# Maturing a nanobody against a MarR family transcriptional regulator

The target is a MarR family transcriptional regulator from a Paracoccaceae bacterium, and the binder is a nanobody. Each chain is numbered sequentially from its first residue.

Target sequence: MTEYNLSNFLPYQVSALAGKLSRELEKRYNLDHHLTVPEWRVLFHLSQSGIIKMNKLLIKVDLHKSRVSRACKRLENSGLINRENNPADKRETFLSLTGEGKKLMSELKPIAVQYNEKLIQLLGSEGPAFTKGLKVLLESEEP

Starting nanobody, the first reference: EVQLVESGGGLVQAGGSLRLSCVASGIILEDHTIAWYRQPPGNERDWVATILESLTAYADSVKGRFTVSRDNAKNTLYLQMNSLEPEDTATYYCWDYDDDIWGQGTLVTVSS

In silico complex, binder last:
Amino acid sequence: MTEYNLSNFLPYQVSALAGKLSRELEKRYNLDHHLTVPEWRVLFHLSQSGIIKMNKLLIKVDLHKSRVSRACKRLENSGLINRENNPADKRETFLSLTGEGKKLMSELKPIAVQYNEKLIQLLGSEGPAFTKGLKVLLESEEP
Amino acid sequence: EVQLVESGGGLVQAGGSLRLSCVASGIILEDHTIAWYRQPPGNERDWVATILESLTAYADSVKGRFTVSRDNAKNTLYLQMNSLEPEDTATYYCWDYDDDIWGQGTLVTVSS
Repeated sequence: MTEYNLSNFLPYQVSALAGKLSRELEKRYNLDHHLTVPEWRVLFHLSQSGIIKMNKLLIKVDLHKSRVSRACKRLENSGLINRENNPADKRETFLSLTGEGKKLMSELKPIAVQYNEKLIQLLGSEGPAFTKGLKVLLESEEP
Repeated sequence: EVQLVESGGGLVQAGGSLRLSCVASGIILEDHTIAWYRQPPGNERDWVATILESLTAYADSVKGRFTVSRDNAKNTLYLQMNSLEPEDTATYYCWDYDDDIWGQGTLVTVSS
């Protein structure tokens, strides 16, 4: 007997949880900074990569490409990221953090770490199993 | 299968130099965004340097002392570390941003 129920359906549960966590994190970093989710994700990726091609960033950020592209534009206009064209191939652009972007991320990283620590604390003894389960699904080639 | 293997770590006195290597298999390093990270004892992993095609970037704490380079024929990434300080003590990793693959790390200890 197969019982189909959205509350017991992993793809729905994970999507709903991701939305809930993202909104809560957004509240925390927006107390002083006024960033949209796409802007925060762009900054986060650049802080980790140092330099990245625009087309790779669009793939890596799990949002619609148009939202990511607009976020990059707003961040560039705000002086938080650099955009450089490849002189040998003008279709390629490279992105990196400015000095101001690096300073902002040094303020945002503690907020993100603190929220992650809260989630680990909420999970308590279930935390290791939950994290292991997430890793299994994320590392599967075609889940 | 993509694999990254770091080597070249060890014990060195302050002011000394060391060159780390990261040998890749399963990818062509030149086509990927590859970074060096380090994890000081009891701390989080920190970004050190990135190479992408001919472009390089460095963390402020290492700029002028560390140089990232790539040997395309050997499919190997290097991190040349000069003027080492005790604060540079860490396990050093290479990271393929494109595939989200980490190497196993190589320990660098800088004695005073």

Every structure and every change in binding described here was computed from models, and none has been tested in the laboratory.

## CDR1 and the tip of CDR3

The first candidate carried the substitution E30D in CDR1. In the reference, the binder's Glu30 made no steady contact with the target. The complex between the target and the E30D variant was predicted to bind more tightly than the reference, so Asp30 was carried forward. The new residue made no steady contact either. Elsewhere, the side chain of the binder's Thr33 gained a hydrogen bond to the backbone of the target's Ile51, while the binder's Glu53 lost its packing against the target's Lys53. Glutamate and aspartate share a charge and differ in length, so a small resettling of the loop may be responsible, but the contacts do not settle the matter.

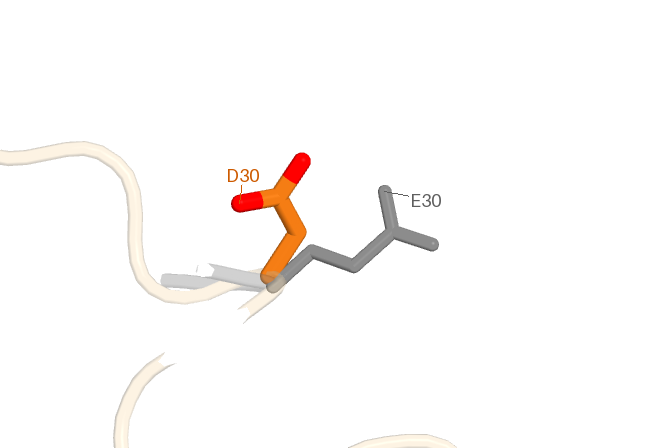
Close-up of E30D, with the old side chain in gray and the new one in orange; target residues would be blue, but none lies close enough to be drawn. These views use one predicted model apiece and draw its polar contacts as dashes; the text follows the consensus of the predictions, so the two can differ.

The next candidate was D98P, in CDR3. The binder's Asp98 packed against the target's Lys56, formed a salt bridge with it, and made a hydrogen bond from its own backbone to Lys60. D98P vs. the reference: predicted weaker, and the reference stayed as it was. Proline kept the backbone hydrogen bond and packed on both lysines, but it has no charge to offer Lys56. That loss is the likeliest reason, although the binder's Asp31 picked up a salt bridge with Lys56 in the same model.

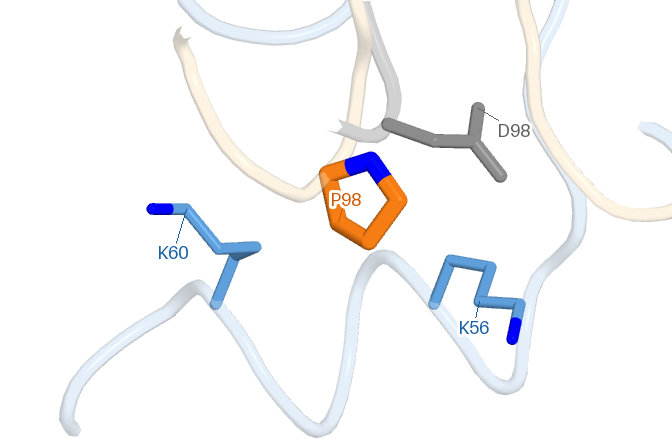
Close-up of D98P, with the target's Lys56 and Lys60.

One position earlier in CDR3, the next substitution was Y97H. The side chain of the binder's Tyr97 hydrogen-bonded to the target's His45 and packed on Ser49, Ile52 and Lys60, while its backbone hydrogen-bonded to Lys60. If Y97H were applied to the binder, binding was expected to go down, and by a large margin; Tyr97 was retained. The modelling gave no placement of this variant that could be trusted, so its contacts cannot be read. Histidine is smaller and more polar than tyrosine, and probably fills this site less well.

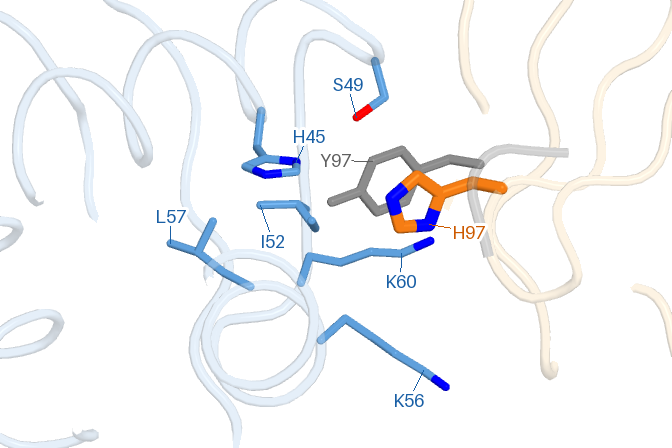
Close-up of Y97H, with the target's His45, Ser49, Ile52, Lys56, Leu57 and Lys60.

## CDR2 and its neighbors

Attention moved to CDR2 with A57D. The binder's Ala57 packed on the target's Ile51 and did nothing more. The A57D variant was set against the reference, and its predicted binding to the target was found to be superior; Asp57 joined Asp30 in the new reference. The aspartate still packed on Ile51 and added a salt bridge with the target's Lys102. Placing a negative charge beside that lysine plausibly explains the gain. It came even though the binder's Asp98 no longer held its salt bridge with Lys56.

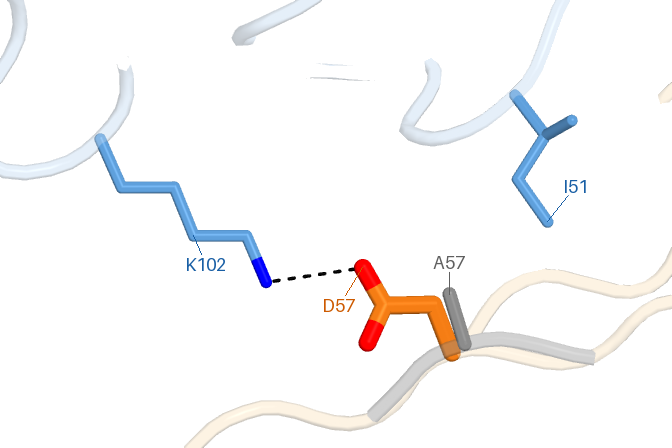
Close-up of A57D, with the target's Ile51 and Lys102.

Position 98 was revisited with D98S. In the updated reference, the binder's Asp98 packed on the target's Lys56 and kept its backbone hydrogen bond to Lys60. Were the binder to take on D98S, the predicted result would be a large loss of binding, so the aspartate stayed. Serine came only marginally close to the two lysines, and the backbone hydrogen bond from the binder's Asp31 to the target's Lys53 vanished as well. Serine is polar but uncharged, which probably suits this basic patch poorly.

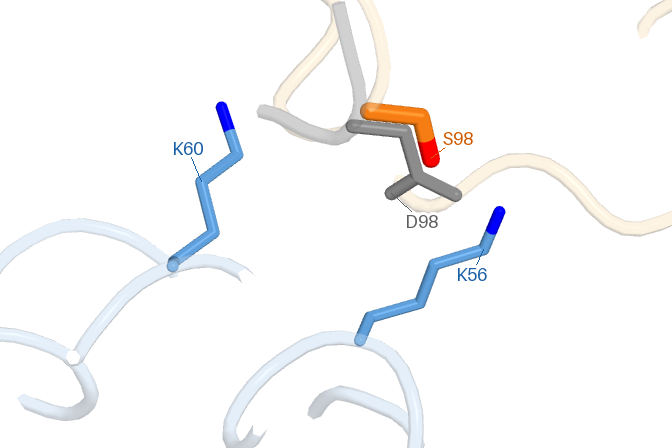
Close-up of D98S, with the target's Lys56 and Lys60.

The next candidate was L52T, in CDR2. The binder's Leu52 packed across the target's Ile51, Ile52, Lys53 and Phe94. Binding by the L52T variant was predicted to trail that of the reference, and Leu52 was kept. Threonine still met Ile51 and Phe94 but lost Ile52 and Lys53. A smaller, more polar side chain likely covers less of this greasy surface. Several polar contacts rearranged around it, including a regained salt bridge between the binder's Asp98 and the target's Lys56, without rescuing the prediction.

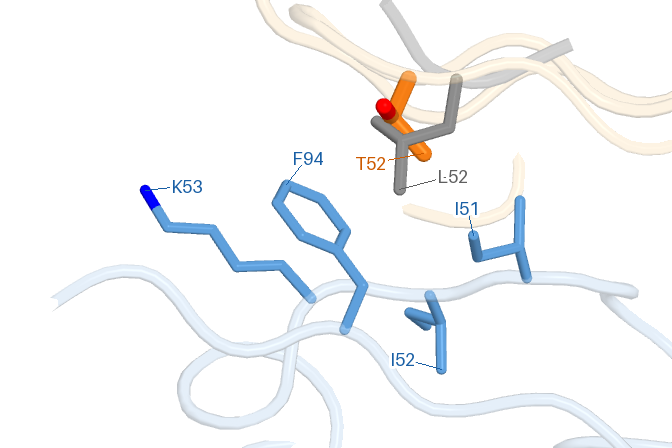
Close-up of L52T, with the target's Ile51, Ile52, Lys53 and Phe94.

In CDR1, the substitution A35G removed a single methyl group. The binder's Ala35 had only grazed the target's Ser49. The complex between the target and the A35G variant was predicted to bind less tightly than the reference, which remained unchanged. Glycine made no steady contact. The binder's Thr50 lost its packing on Ile51, and Glu53 lost its packing on Phe94. Glycine makes a chain more flexible, so weaker support for the neighboring loops is a possible cause.

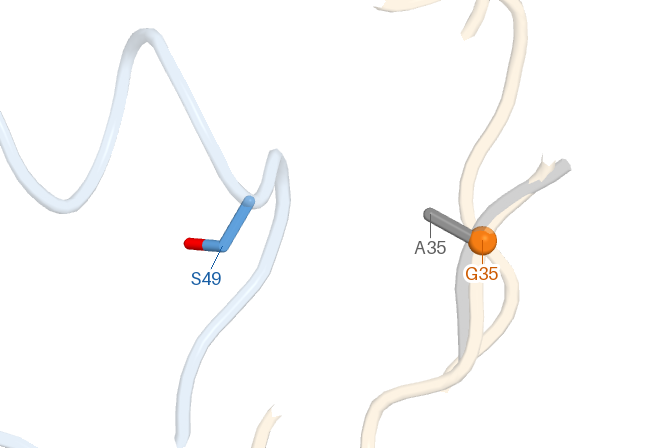
Close-up of A35G, with the target's Ser49.

T56M followed, in CDR2. The binder's Thr56 sat at the margin of the interface, just within reach of the target's Ile51. T56M vs. the reference: predicted equivalent, and threonine was retained. Methionine, though longer and greasier, made the same marginal approach to Ile51 and no other contact, which fits the lack of change.

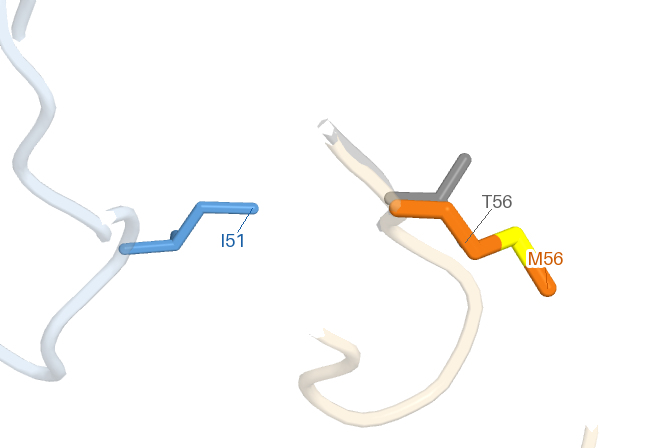
Close-up of T56M, with the target's Ile51.

The next candidate, E53I, replaced a charged CDR2 residue with a greasy one. The binder's Glu53 formed a salt bridge with the target's Lys53, hydrogen-bonded to Asn86 and packed on Phe94, though it also lay near the like-charged Glu92. If E53I were applied to the binder, binding was expected to go down substantially, so Glu53 stayed. Isoleucine kept only the packing on Phe94. Relief from Glu92's charge apparently did not make up for the lost salt bridge and hydrogen bond.

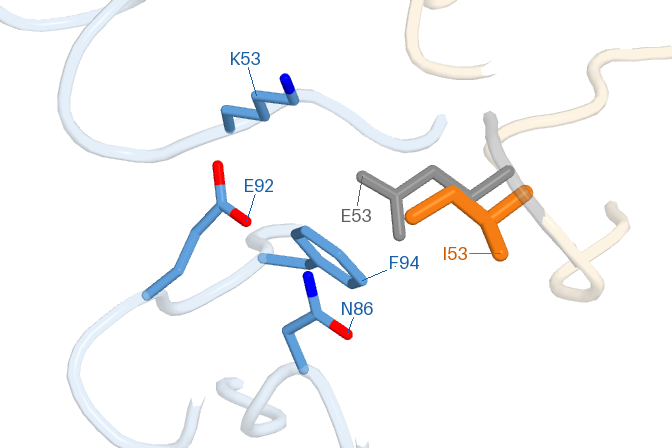
Close-up of E53I, with the target's Lys53, Asn86, Glu92 and Phe94.

## Charge, shape and grease across the three loops

D98R reversed the charge at the tip of CDR3, where the binder's Asp98 packed on the target's Lys56 and its backbone hydrogen-bonded to Lys60. The D98R variant was set against the reference, and its predicted binding to the target was found to be far inferior; Asp98 remained. Arginine lost both contacts and sat near Lys56 with the same positive charge. Repulsion between the two is the natural inference.

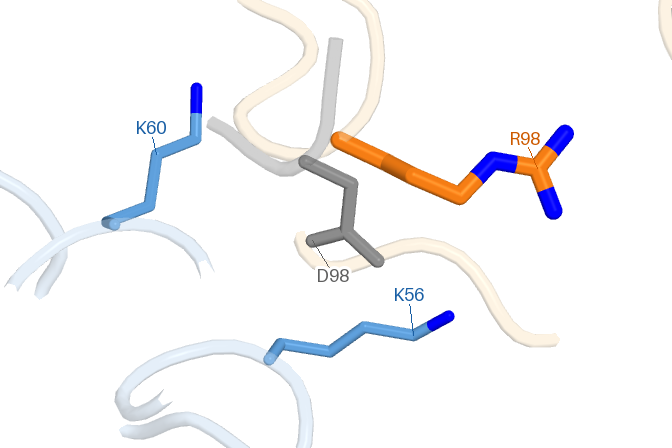
Close-up of D98R, with the target's Lys56 and Lys60.

Next came T33L, in CDR1. The binder's Thr33 packed on the target's Ser49, and its side chain hydrogen-bonded to the backbone of Ile51. Were the binder to take on T33L, the predicted result would be a severe loss of binding, so threonine was kept. The whole binder settled in a different pose, with Leu33 packed on the target's Lys27 and Asn30. Leucine is bulkier and cannot form the side-chain hydrogen bond, so it probably no longer suits the original site.

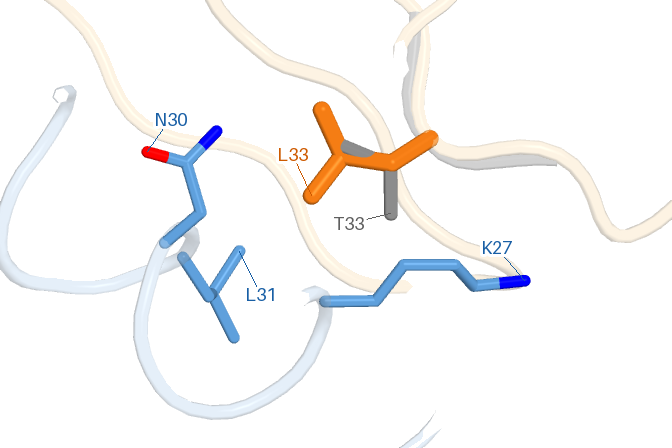
Close-up of T33L, with the old binder laid onto the new pose and the target's Lys27, Asn30 and Leu31.

Position 52 returned with L52H. The binder's Leu52 still packed on the target's Ile51, Ile52, Lys53 and Phe94. Binding by the L52H variant was predicted to trail that of the reference by a wide margin, and the leucine stayed. No reliable placement emerged, so the new contacts are unknown. A polar ring is presumably a poor replacement for leucine on a largely greasy surface.

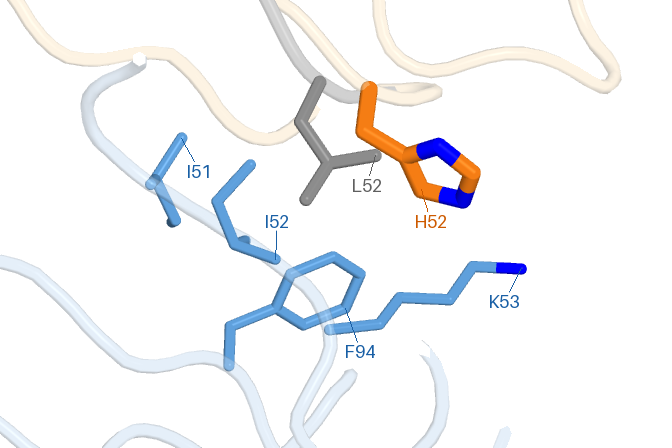
Close-up of L52H, with the target's Ile51, Ile52, Lys53 and Phe94.

Y97R tested a long, charged side chain in CDR3. The binder's Tyr97 hydrogen-bonded to the target's His45, packed on His45, Ser49, Ile52, Lys56 and Lys60, and used its backbone to hydrogen-bond to Lys60. The complex between the target and the Y97R variant was predicted to bind far less tightly than the reference, which was left unchanged. Again the model offered no dependable pose. Arginine gives up the aromatic ring and brings positive charge toward two lysines, a likely double penalty.

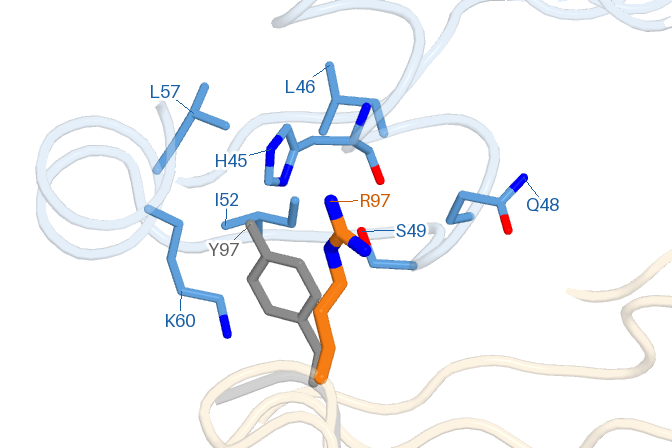
Close-up of Y97R, with the variant laid onto the earlier design's pose and the target's His45, Leu46, Gln48, Ser49, Ile52, Leu57 and Lys60.

## The greasy patch and the ends of CDR3

With L55M, one greasy CDR2 side chain replaced another. The binder's Leu55 packed on the target's Ile51 and Phe94. L55M vs. the reference: predicted equivalent, and leucine was retained. Methionine packed on the same two residues, and its similar size and greasiness probably account for the match.

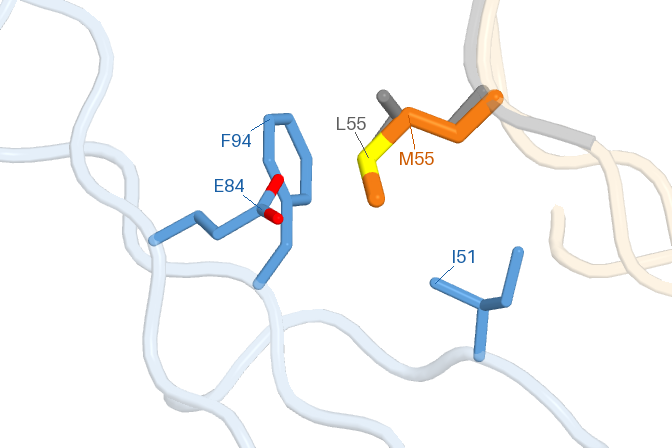
Close-up of L55M, with the target's Ile51, Glu84 and Phe94.

L52D placed a negative charge where the binder's Leu52 packed on the target's Ile51, Ile52, Lys53 and Phe94. If L52D were applied to the binder, binding was expected to fall sharply, so Leu52 held its place. Aspartate still packed on Lys53 and Phe94 but lost both isoleucines. Nearness to a lysine evidently did not compensate; a charged group is likely a poor partner for the greasy residues here.

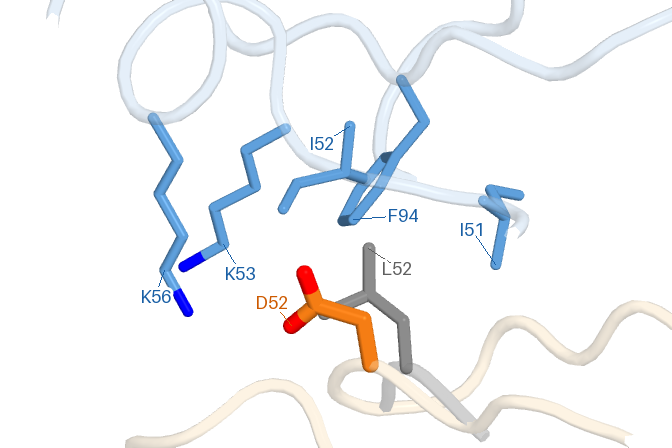
Close-up of L52D, with the target's Ile51, Ile52, Lys53, Lys56 and Phe94.

D98W put a large aromatic side chain at the CDR3 tip, replacing the aspartate that packed on the target's Lys56 and hydrogen-bonded through its backbone to Lys60. The D98W variant was set against the reference, and its predicted binding to the target was found to be far inferior; Asp98 was kept. No trustworthy pose was obtained. Tryptophan is bulky and lacks the negative charge, and either property could be at fault.

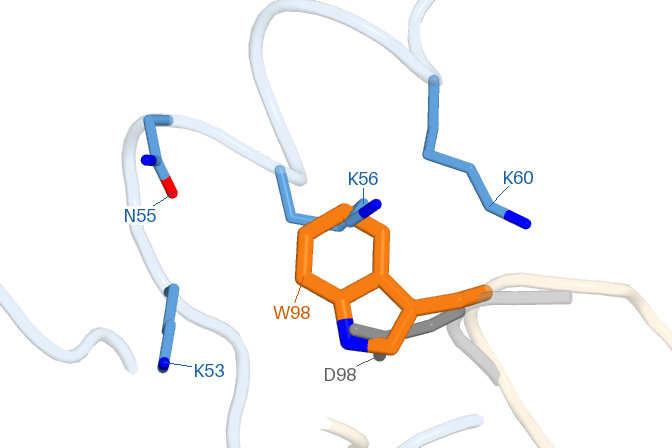
Close-up of D98W, with the variant laid onto the earlier design's pose and the target's Lys53, Asn55, Lys56 and Lys60.

L55Y then tried an aromatic residue in CDR2, where the binder's Leu55 packed on the target's Ile51 and Phe94. Were the binder to take on L55Y, the predicted result would be a loss of binding, and leucine stayed. Tyrosine kept both contacts, packed on Pro87 and hydrogen-bonded to Glu84. Yet the binder's Thr50 and Asp57 both lost their packing on Ile51. The larger ring may have disturbed its neighbors, outweighing its own new contacts.

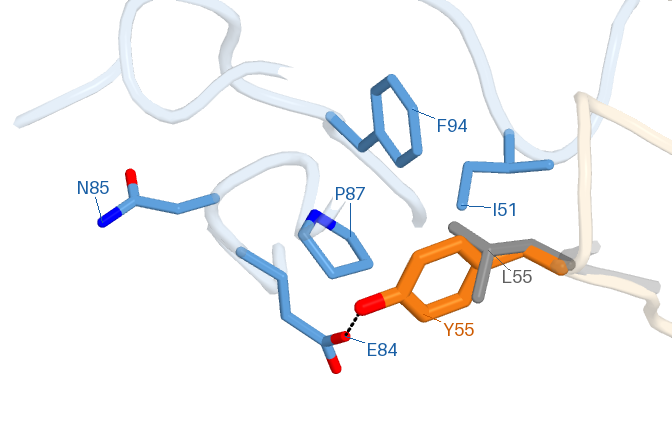
Close-up of L55Y, with the target's Ile51, Glu84, Asn85, Pro87 and Phe94.

W95S made a drastic cut in size in CDR3. The binder's Trp95 packed on the target's Gln48 and Ser49. Binding by the W95S variant was predicted to surpass that of the reference, and Ser95 was carried forward. Serine itself made no steady contact. Instead, the binder's Tyr97 now packed on Gln48, and the backbone of Tyr58 hydrogen-bonded to the target's Lys102. Removing the bulky tryptophan may have given Tyr97 room, though other contacts were lost, including Asp31's salt bridge with Lys53.

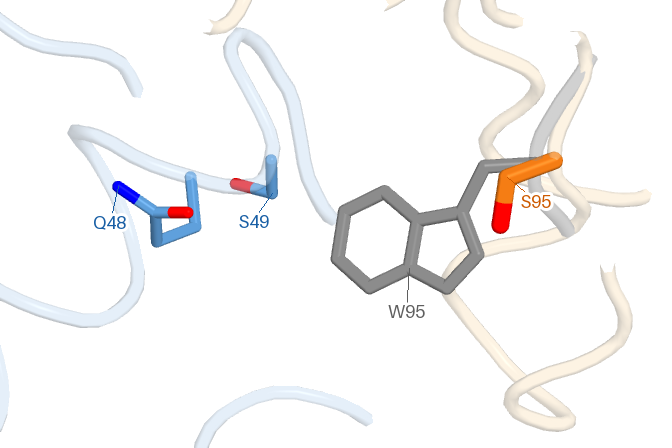
Close-up of W95S, with the target's Gln48 and Ser49.

The best design overall combined E30D, A57D and W95S, and its predicted binding was far stronger than that of the starting nanobody.

Final nanobody: EVQLVESGGGLVQAGGSLRLSCVASGIILDDHTIAWYRQPPGNERDWVATILESLTDYADSVKGRFTVSRDNAKNTLYLQMNSLEPEDTATYYCSDYDDDIWGQGTLVTVSS

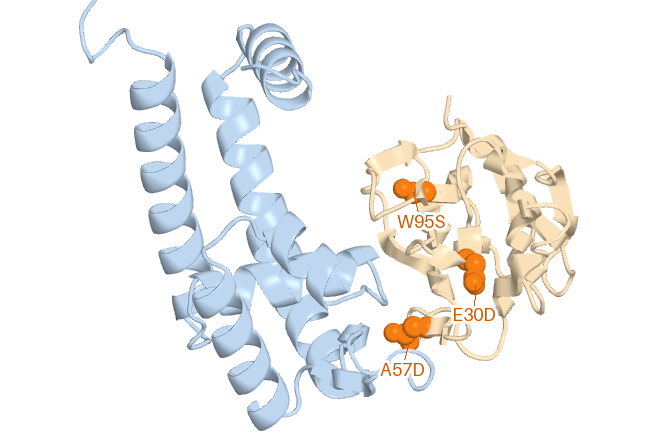
The whole final complex, with the target in pale blue, the binder in pale orange, and the side chains that differ from the start as orange spheres.

## What this target wants from a binder

The predictions favor a greasy center flanked by negative charge. Binder position 52 calls for leucine against the target's Ile51, Ile52, Lys53 and Phe94: threonine, histidine and aspartate all lowered predicted binding. Position 55 wants a flexible greasy side chain; methionine matched leucine, while tyrosine did worse despite extra contacts.

Around that center, the target's lysines favor acids. Asp57 pairs with Lys102, and Glu53 with Lys53. Asp98 lies against Lys56, where proline, serine, arginine and tryptophan all fared worse. Position 97 favors tyrosine, which reaches His45 and packs nearby; histidine and arginine were both heavily penalized. Threonine suits position 33, though only leucine was tried in its place.

Small side chains also have a role. Serine was preferred to tryptophan at position 95, and alanine to glycine at 35. The benefit of Asp30 remains unexplained by direct contact, and position 56 seems tolerant.

The predictions advise against positive charge near Lys56 and Lys60, polar or charged groups at position 52, and bulk that displaces well-placed neighbors. More contacts at one residue did not guarantee a better complex.